# Stepwise changes to a minibinder against SSU72

The target was the RNA polymerase II subunit A C-terminal domain phosphatase SSU72, from an arthropod.

Target sequence: MMCDLKVAVVCSSNQNRSMEAHAFLGKKGFKVRSFGSGNQVKLPGPAPDKPNVYDFSISYEQMYQDLLSKDKALYTQNGLLHMLDRNRRIKSHPERFQSCYESFDVIFTVEERVYDQVVEELATRFQ

Starting binder: QKKKFSILFNVDNTYFYARIYDEDDDYSFEEIALILFKKILKQAKKSKDKKVAKKAVKIVKQFAKKLFDDEEDIEEIEELLKLLQ

All structures and effects on binding described here were computed, and none has been tested experimentally.

Step 1. Glycine in place of the binder's Phe29, in helix 1, and serine in place of its loop residue Asp69 left predicted binding about the same. The ring's packing against the target's Ala21, Phe24, Leu25 and Phe108 vanished, as did both salt bridges to its Lys28, so these contacts seemed dispensable. The starting design remained the template, the best so far and the basis for the next change.

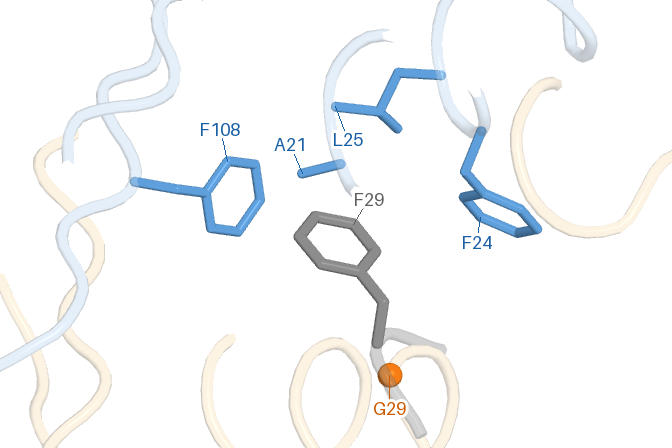
Glycine in place of Phe29, with the old side chain gray, the new residue orange and the target's Ala21, Phe24, Leu25 and Phe108 blue. Only one of the repeated predictions is pictured each time, with dashes for its possible hydrogen bonds; only those that persist from model to model count as bonds in the text.

Step 2. With glycine in place of Asn13, in a binder loop, the modelled interaction was essentially unchanged. A contact with the target's Phe126 went, while the binder's Asp25 gained a salt bridge to the target's Arg17. The template stayed.

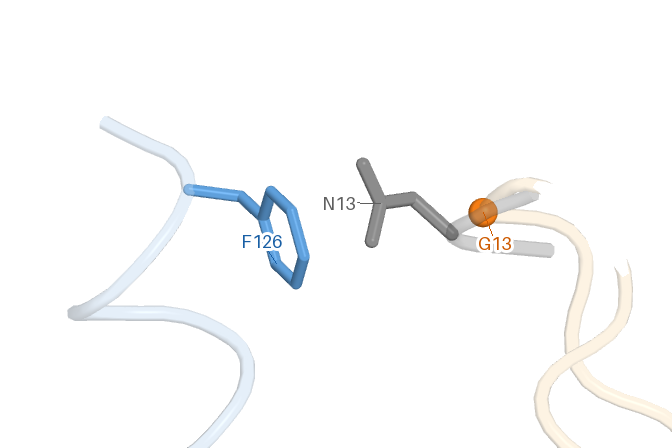
Glycine in place of Asn13, near the target's Phe126.

Step 3. Lysine in place of Gln62, in the binder's helix 2, scored about level and was not kept. Both side chains lay against the target's Leu5, probably through their methylene groups.

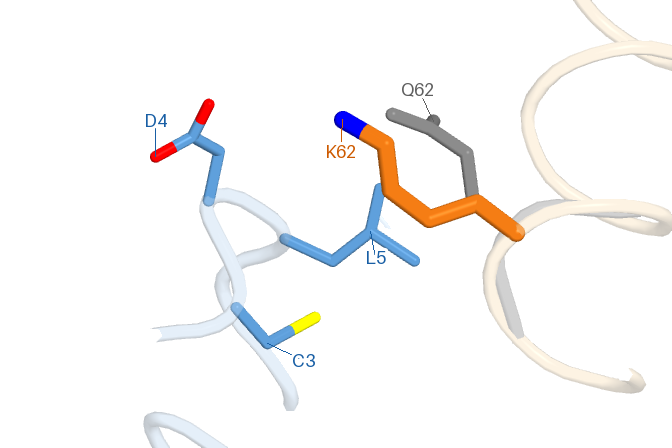
Lysine in place of Gln62, with the target's Cys3, Asp4 and Leu5.

Step 4. Asparagine in place of Ser6 and isoleucine in place of Gln62 made a poorer predicted binder, which was set aside. In the binder's strand 1, Asn6 kept the backbone pairing with the target's Thr109 and added a hydrogen bond, while Ile62 still touched the target's Leu5. The binder's Glu30 lost its salt bridge, but that had been tolerated in step 1, so the contacts offered no clear explanation.

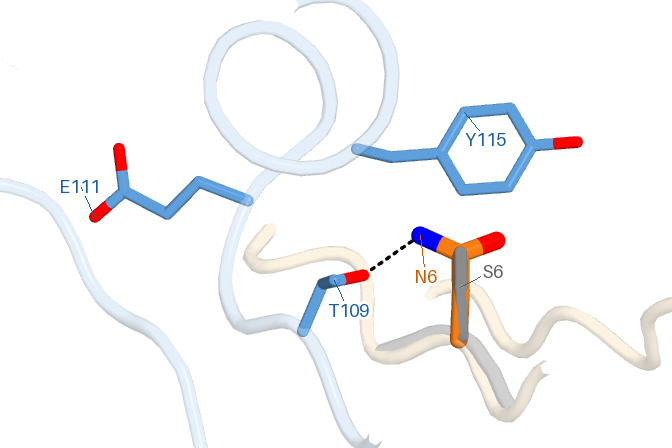
Asparagine in place of Ser6, with the target's Thr109, Glu111 and Tyr115.

Step 5. Serine in place of Leu36, in the binder's helix 1, made little difference to the score. The leucine's contact with the target's Phe108 disappeared, but several other binder residues had shared that ring, perhaps making one expendable. The template was unchanged.

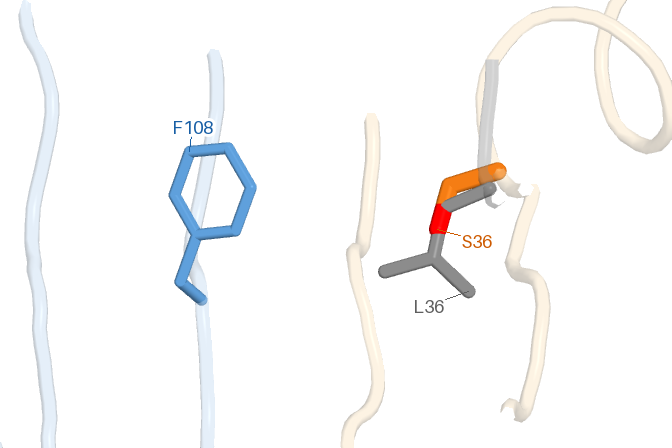
Serine in place of Leu36, near the target's Phe108.

Step 6. Proline in place of Lys4, in the binder's strand 1, gave a comparable predicted binder and was not adopted. It preserved the backbone hydrogen bond to the target's Glu111 but gave up the salt bridge to Glu112, which the binder's Arg19 took over, possibly in compensation.

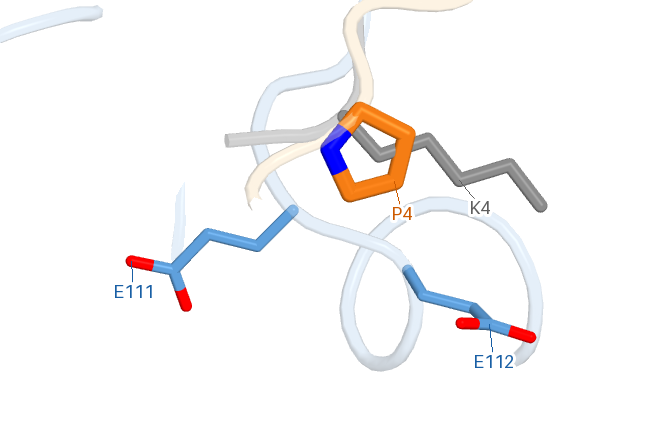
Proline in place of Lys4, with the target's Glu111 and Glu112.

Step 7. With methionine in place of Lys4 and histidine in place of Phe5, the modelled interaction got stronger, and this became the template. Met4 traded the salt bridge for added packing on the target's Tyr115, a suitable partner for a flexible nonpolar chain. His5 lay on the target's Val110 as the phenylalanine had, and the binder's Asp25 paired with the target's Arg17. Neither change could be credited separately.

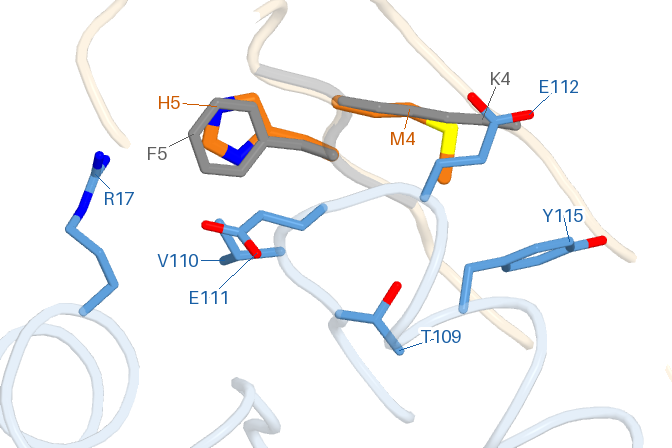
Methionine in place of Lys4 and histidine in place of Phe5, with the target's Val110, Glu111, Glu112 and Tyr115.

Step 8. Arginine in place of Ser6, tryptophan in place of Phe29, leucine in place of Lys66 and threonine in place of Leu67 were together inferior by the score and were dropped. Arg6 lost serine's extra hydrogen bond to the target's Thr109, and Trp29 no longer reached its Ala21 or Leu25. In helix 2, positions 66 and 67 lost hydrogen bonds to the target's backbone at Gly29 and to its Lys28. Any of these could have contributed.

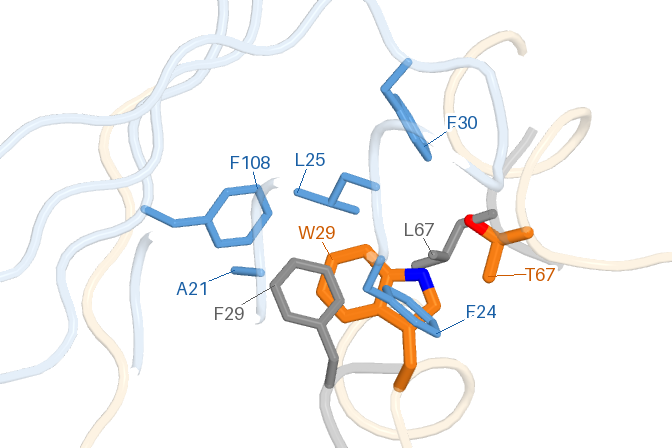
Tryptophan in place of Phe29 and threonine in place of Leu67, with the target's Ala21, Phe24, Leu25, Phe30 and Phe108.

Step 9. Lysine in place of Met4, methionine in place of Arg19, isoleucine in place of Phe63 and tryptophan in place of Leu67 weakened the modelled interaction, so the template stood. Lys4 kept methionine's contacts, but Met19, in strand 2, left the target's Tyr115. In helix 2, Ile63 lost the target's Val7, Val106 and Phe108, a hydrophobic patch for which Trp67's broader packing may have been no substitute.

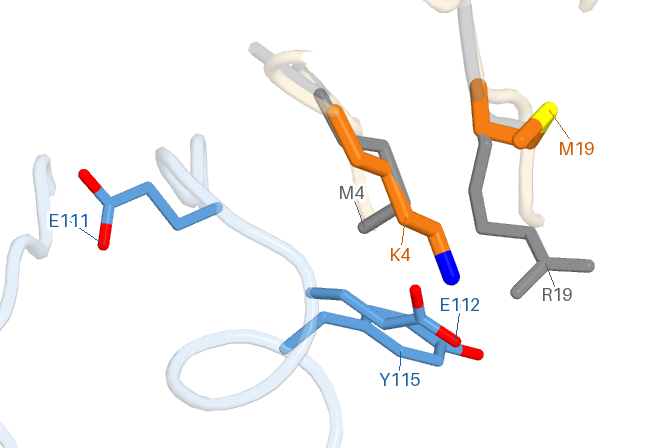
Lysine in place of Met4 and methionine in place of Arg19, with the target's Glu111, Glu112 and Tyr115.

Step 10. Tyrosine in place of His5 and leucine in place of Phe29 scored much like the template, which was retained. Tyr5 was another ring resting on the target's Val110. Leu29 kept only the contact with the target's Phe24, again suggesting that a smaller residue was tolerable here.

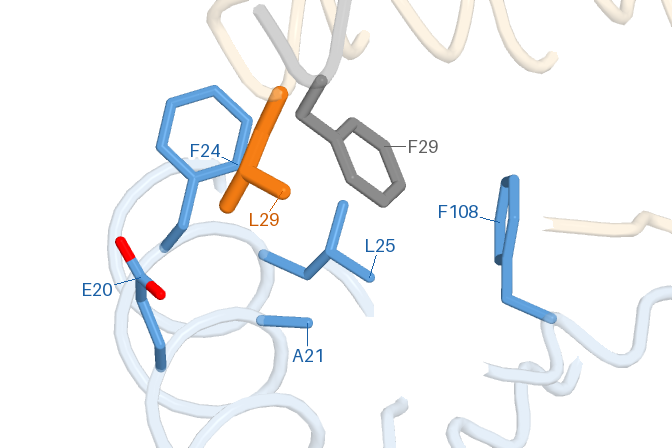
Leucine in place of Phe29, with the target's Ala21, Phe24, Leu25 and Phe108.

Step 11. Glycine in place of the binder's Asn13, now on the newer template, left predicted binding level and was not kept. The contact with the target's Phe126 was again lost at no evident cost.

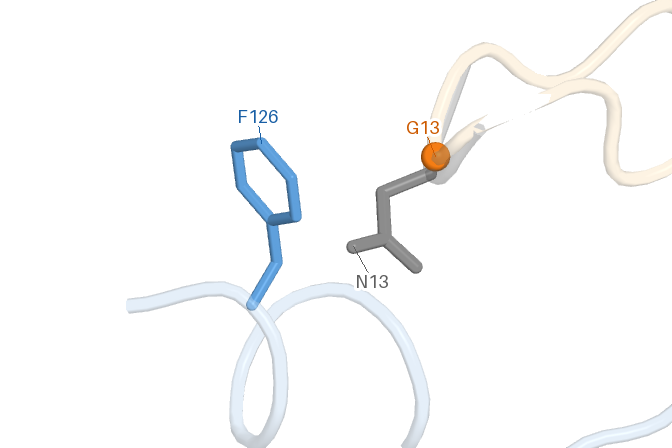
Glycine in place of Asn13, beside the target's Phe126.

Step 12. Isoleucine in place of Lys3, in the binder's strand 1, produced a better predicted binder and the next template. The lysine had sat near the target's Arg17, positive charge against positive charge, whereas isoleucine packed against that residue. Relief of repulsion was the likely reason, though the binder's Leu36 also regained contact with the target's Phe108.

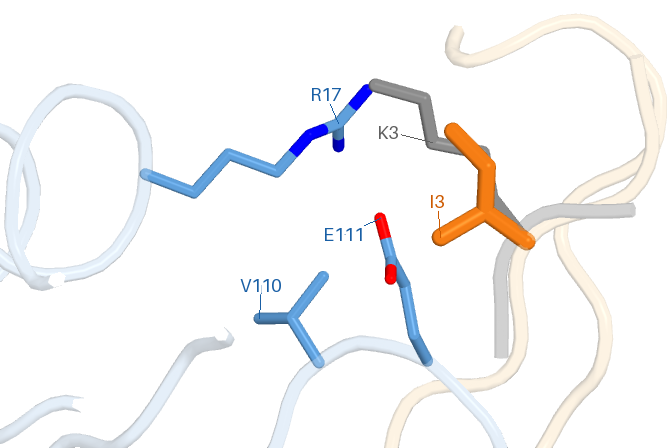
Isoleucine in place of Lys3, with the target's Arg17, Val110 and Glu111.

Step 13. With arginine in place of Ser6, tryptophan in place of both Ile7 and Leu8, and leucine in place of Phe63, the modelled interaction became far weaker. New contacts with the target's Glu112, Val118 and Leu122 came with the loss of backbone hydrogen bonds from binder positions 6, 8 and 10 to its Thr109, Ile107 and Asp105. Three bulky neighbours had probably pried the paired strands apart. Leu63 also lost the target's Val7 and Phe108. The design was discarded.

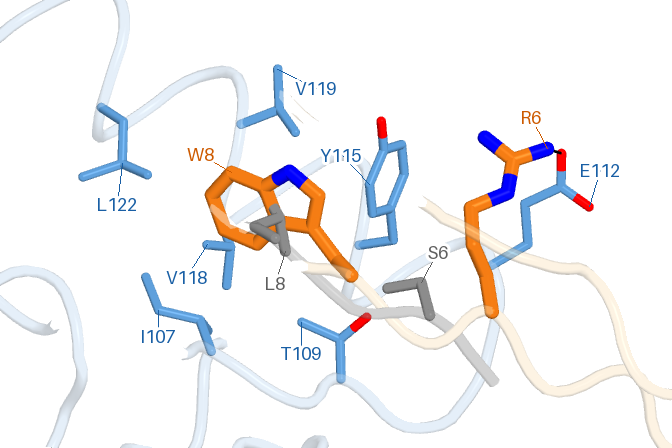
Tryptophan in place of Leu8 and arginine in place of Ser6, with the target's Ile107, Thr109, Glu112, Tyr115 and Leu122.

Step 14. Leucine in place of Ile7, isoleucine in place of Glu30, phenylalanine in place of Lys58 and methionine in place of Ile59 left the score about where it was, and none was kept. Leu7 lost the target's Val106 but held Phe108, while Phe58 left its Met2 and only grazed Cys3. Positions 30 and 59 still met the target's Phe24 and Leu5, so the hydrophobic packing largely survived.

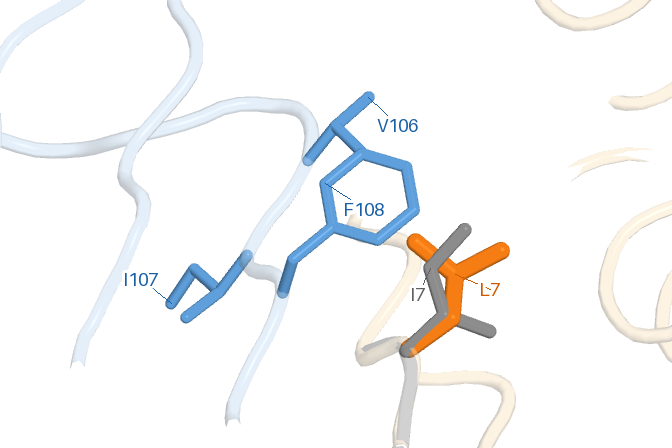
Leucine in place of Ile7, with the target's Val106, Ile107 and Phe108.

Step 15. Glycine in place of Asn13, aspartate in place of Glu30, isoleucine in place of Gln62 and alanine in place of Leu67 gave a design superior by the score, which became the template. Ile62 exchanged a hydrogen bond to the target's Cys3 backbone for nonpolar contact with its Phe30. Asp30 and Ala67, though shorter, still reached the target's Phe24, and the binder's Tyr15 and Lys55 gained contacts around the target's Asp105. Gly13 alone had been neutral and Ile62 had appeared in a poorer design, so the source of the gain was uncertain.

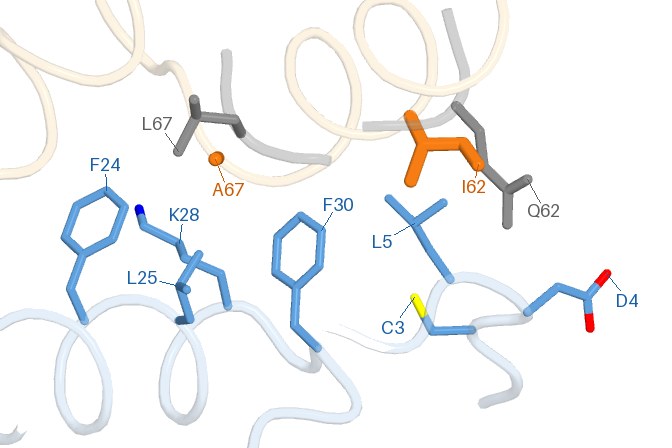
Alanine in place of Leu67 and isoleucine in place of Gln62, with the target's Leu5, Phe24, Lys28 and Phe30.

Step 16. Asparagine in place of Ser6, methionine in place of Tyr17, tyrosine in place of Phe29 and leucine in place of Ile59 made a far poorer predicted binder and were rejected. Tyr29 left the target's Phe24, Leu25 and Phe108 and hydrogen-bonded to its Glu20, perhaps because the hydroxyl suited the nonpolar patch badly. Asn6 lost the extra bond to the target's Thr109, and Leu59 scarcely reached its Leu5, though Met17 stayed on its Tyr115. The blame could not be divided.

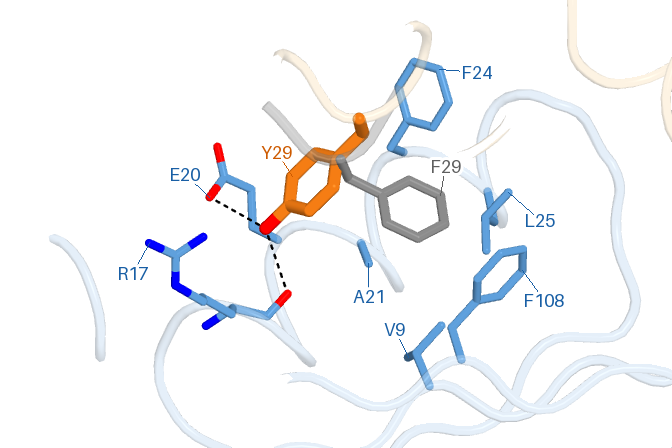
Tyrosine in place of Phe29, with the target's Glu20, Ala21, Phe24, Leu25 and Phe108.

Step 17. Isoleucine in place of Phe9 and phenylalanine in place of Asp73 strengthened the modelled interaction and were carried forward. The contacts did not explain why: position 9 only brushed the target before and after, and position 73, in helix 3, made no lasting contact. An effect on the binder's own fold was possible, since isoleucine suits a strand.

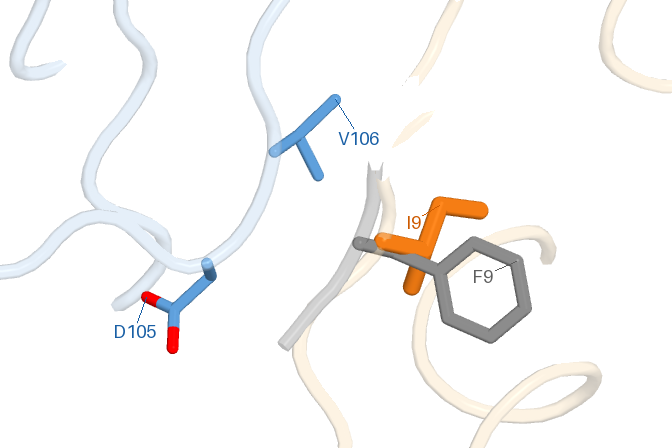
Isoleucine in place of Phe9, with the target's Asp105 and Val106.

Step 18. Glutamine in place of Lys55, in the binder's helix 2, had no appreciable effect on predicted binding, and the template stayed. Neither side chain engaged the target steadily in this background.

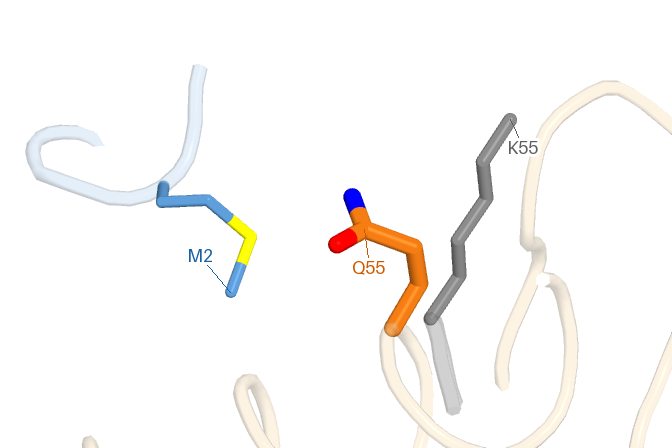
Glutamine in place of Lys55, with the target's Met2.

Step 19. Threonine in place of Ser6 and glutamate in place of Asp69 scored on a par with the template and were not adopted. Threonine, another small hydroxyl residue, kept both hydrogen bonds to the target's Thr109 and touched its Tyr115. The binder's loop position 69 remained out of steady contact.

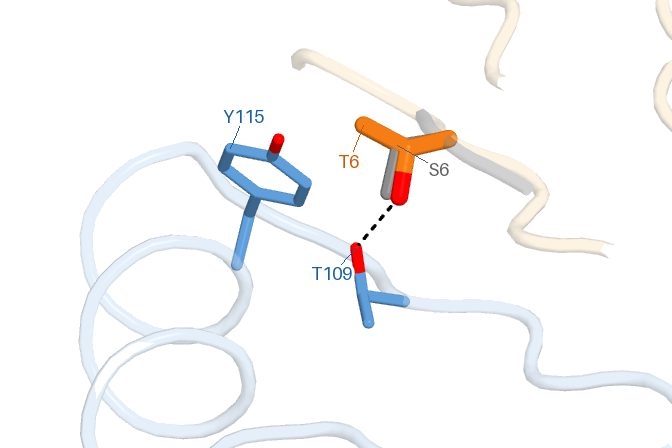
Threonine in place of Ser6, with the target's Thr109 and Tyr115.

The best design was that of step 17, combining the changes from steps 7, 12, 15 and 17. It was a far better predicted binder than the start, with a confidently modelled interface.

Final binder: QKIMHSILINVDGTYFYARIYDEDDDYSFDEIALILFKKILKQAKKSKDKKVAKKAVKIVKIFAKKAFDDEEFIEEIEELLKLLQ

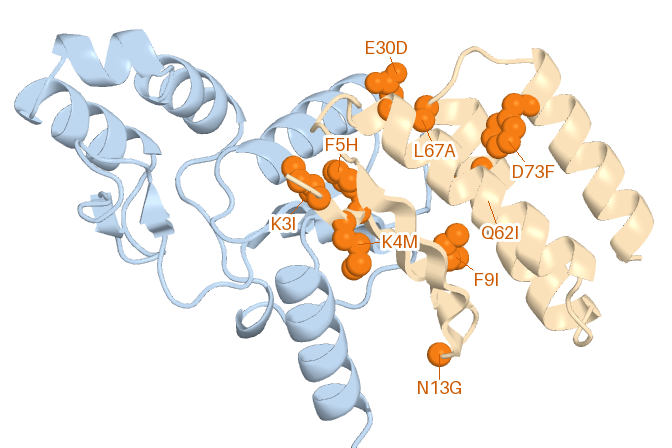
The final complex, with the target pale blue, the binder pale orange and the side chains that differ from the start as orange spheres.

The predictions favor a binder strand whose positions 4, 6, 8 and 10 pair with the target's backbone at Glu111, Thr109, Ile107 and Asp105. Along it, they favor an uncharged residue at 3, near the target's Arg17, methionine at 4 together with a ring at 5, serine or threonine at 6, and moderately sized aliphatic residues at 7 and 8. Every design with asparagine or arginine at 6 scored lower, though each carried other changes, and crowding positions 6 to 8 accompanied broken strand pairing.

Beside the strand, the models favor nonpolar cover for the target's Leu5, Phe24, Phe30 and Phe108. The binder's Phe63 made the broadest contacts there, supported by isoleucines at 59 and 62, and both designs that shrank it fared worse. Position 29 tolerated smaller residues, whereas tryptophan and tyrosine appeared only in poorer designs. Salt bridges to the target's Lys28 seemed optional, and the predictions favor preserving the strand pairing and avoiding positive charge beside its Arg17.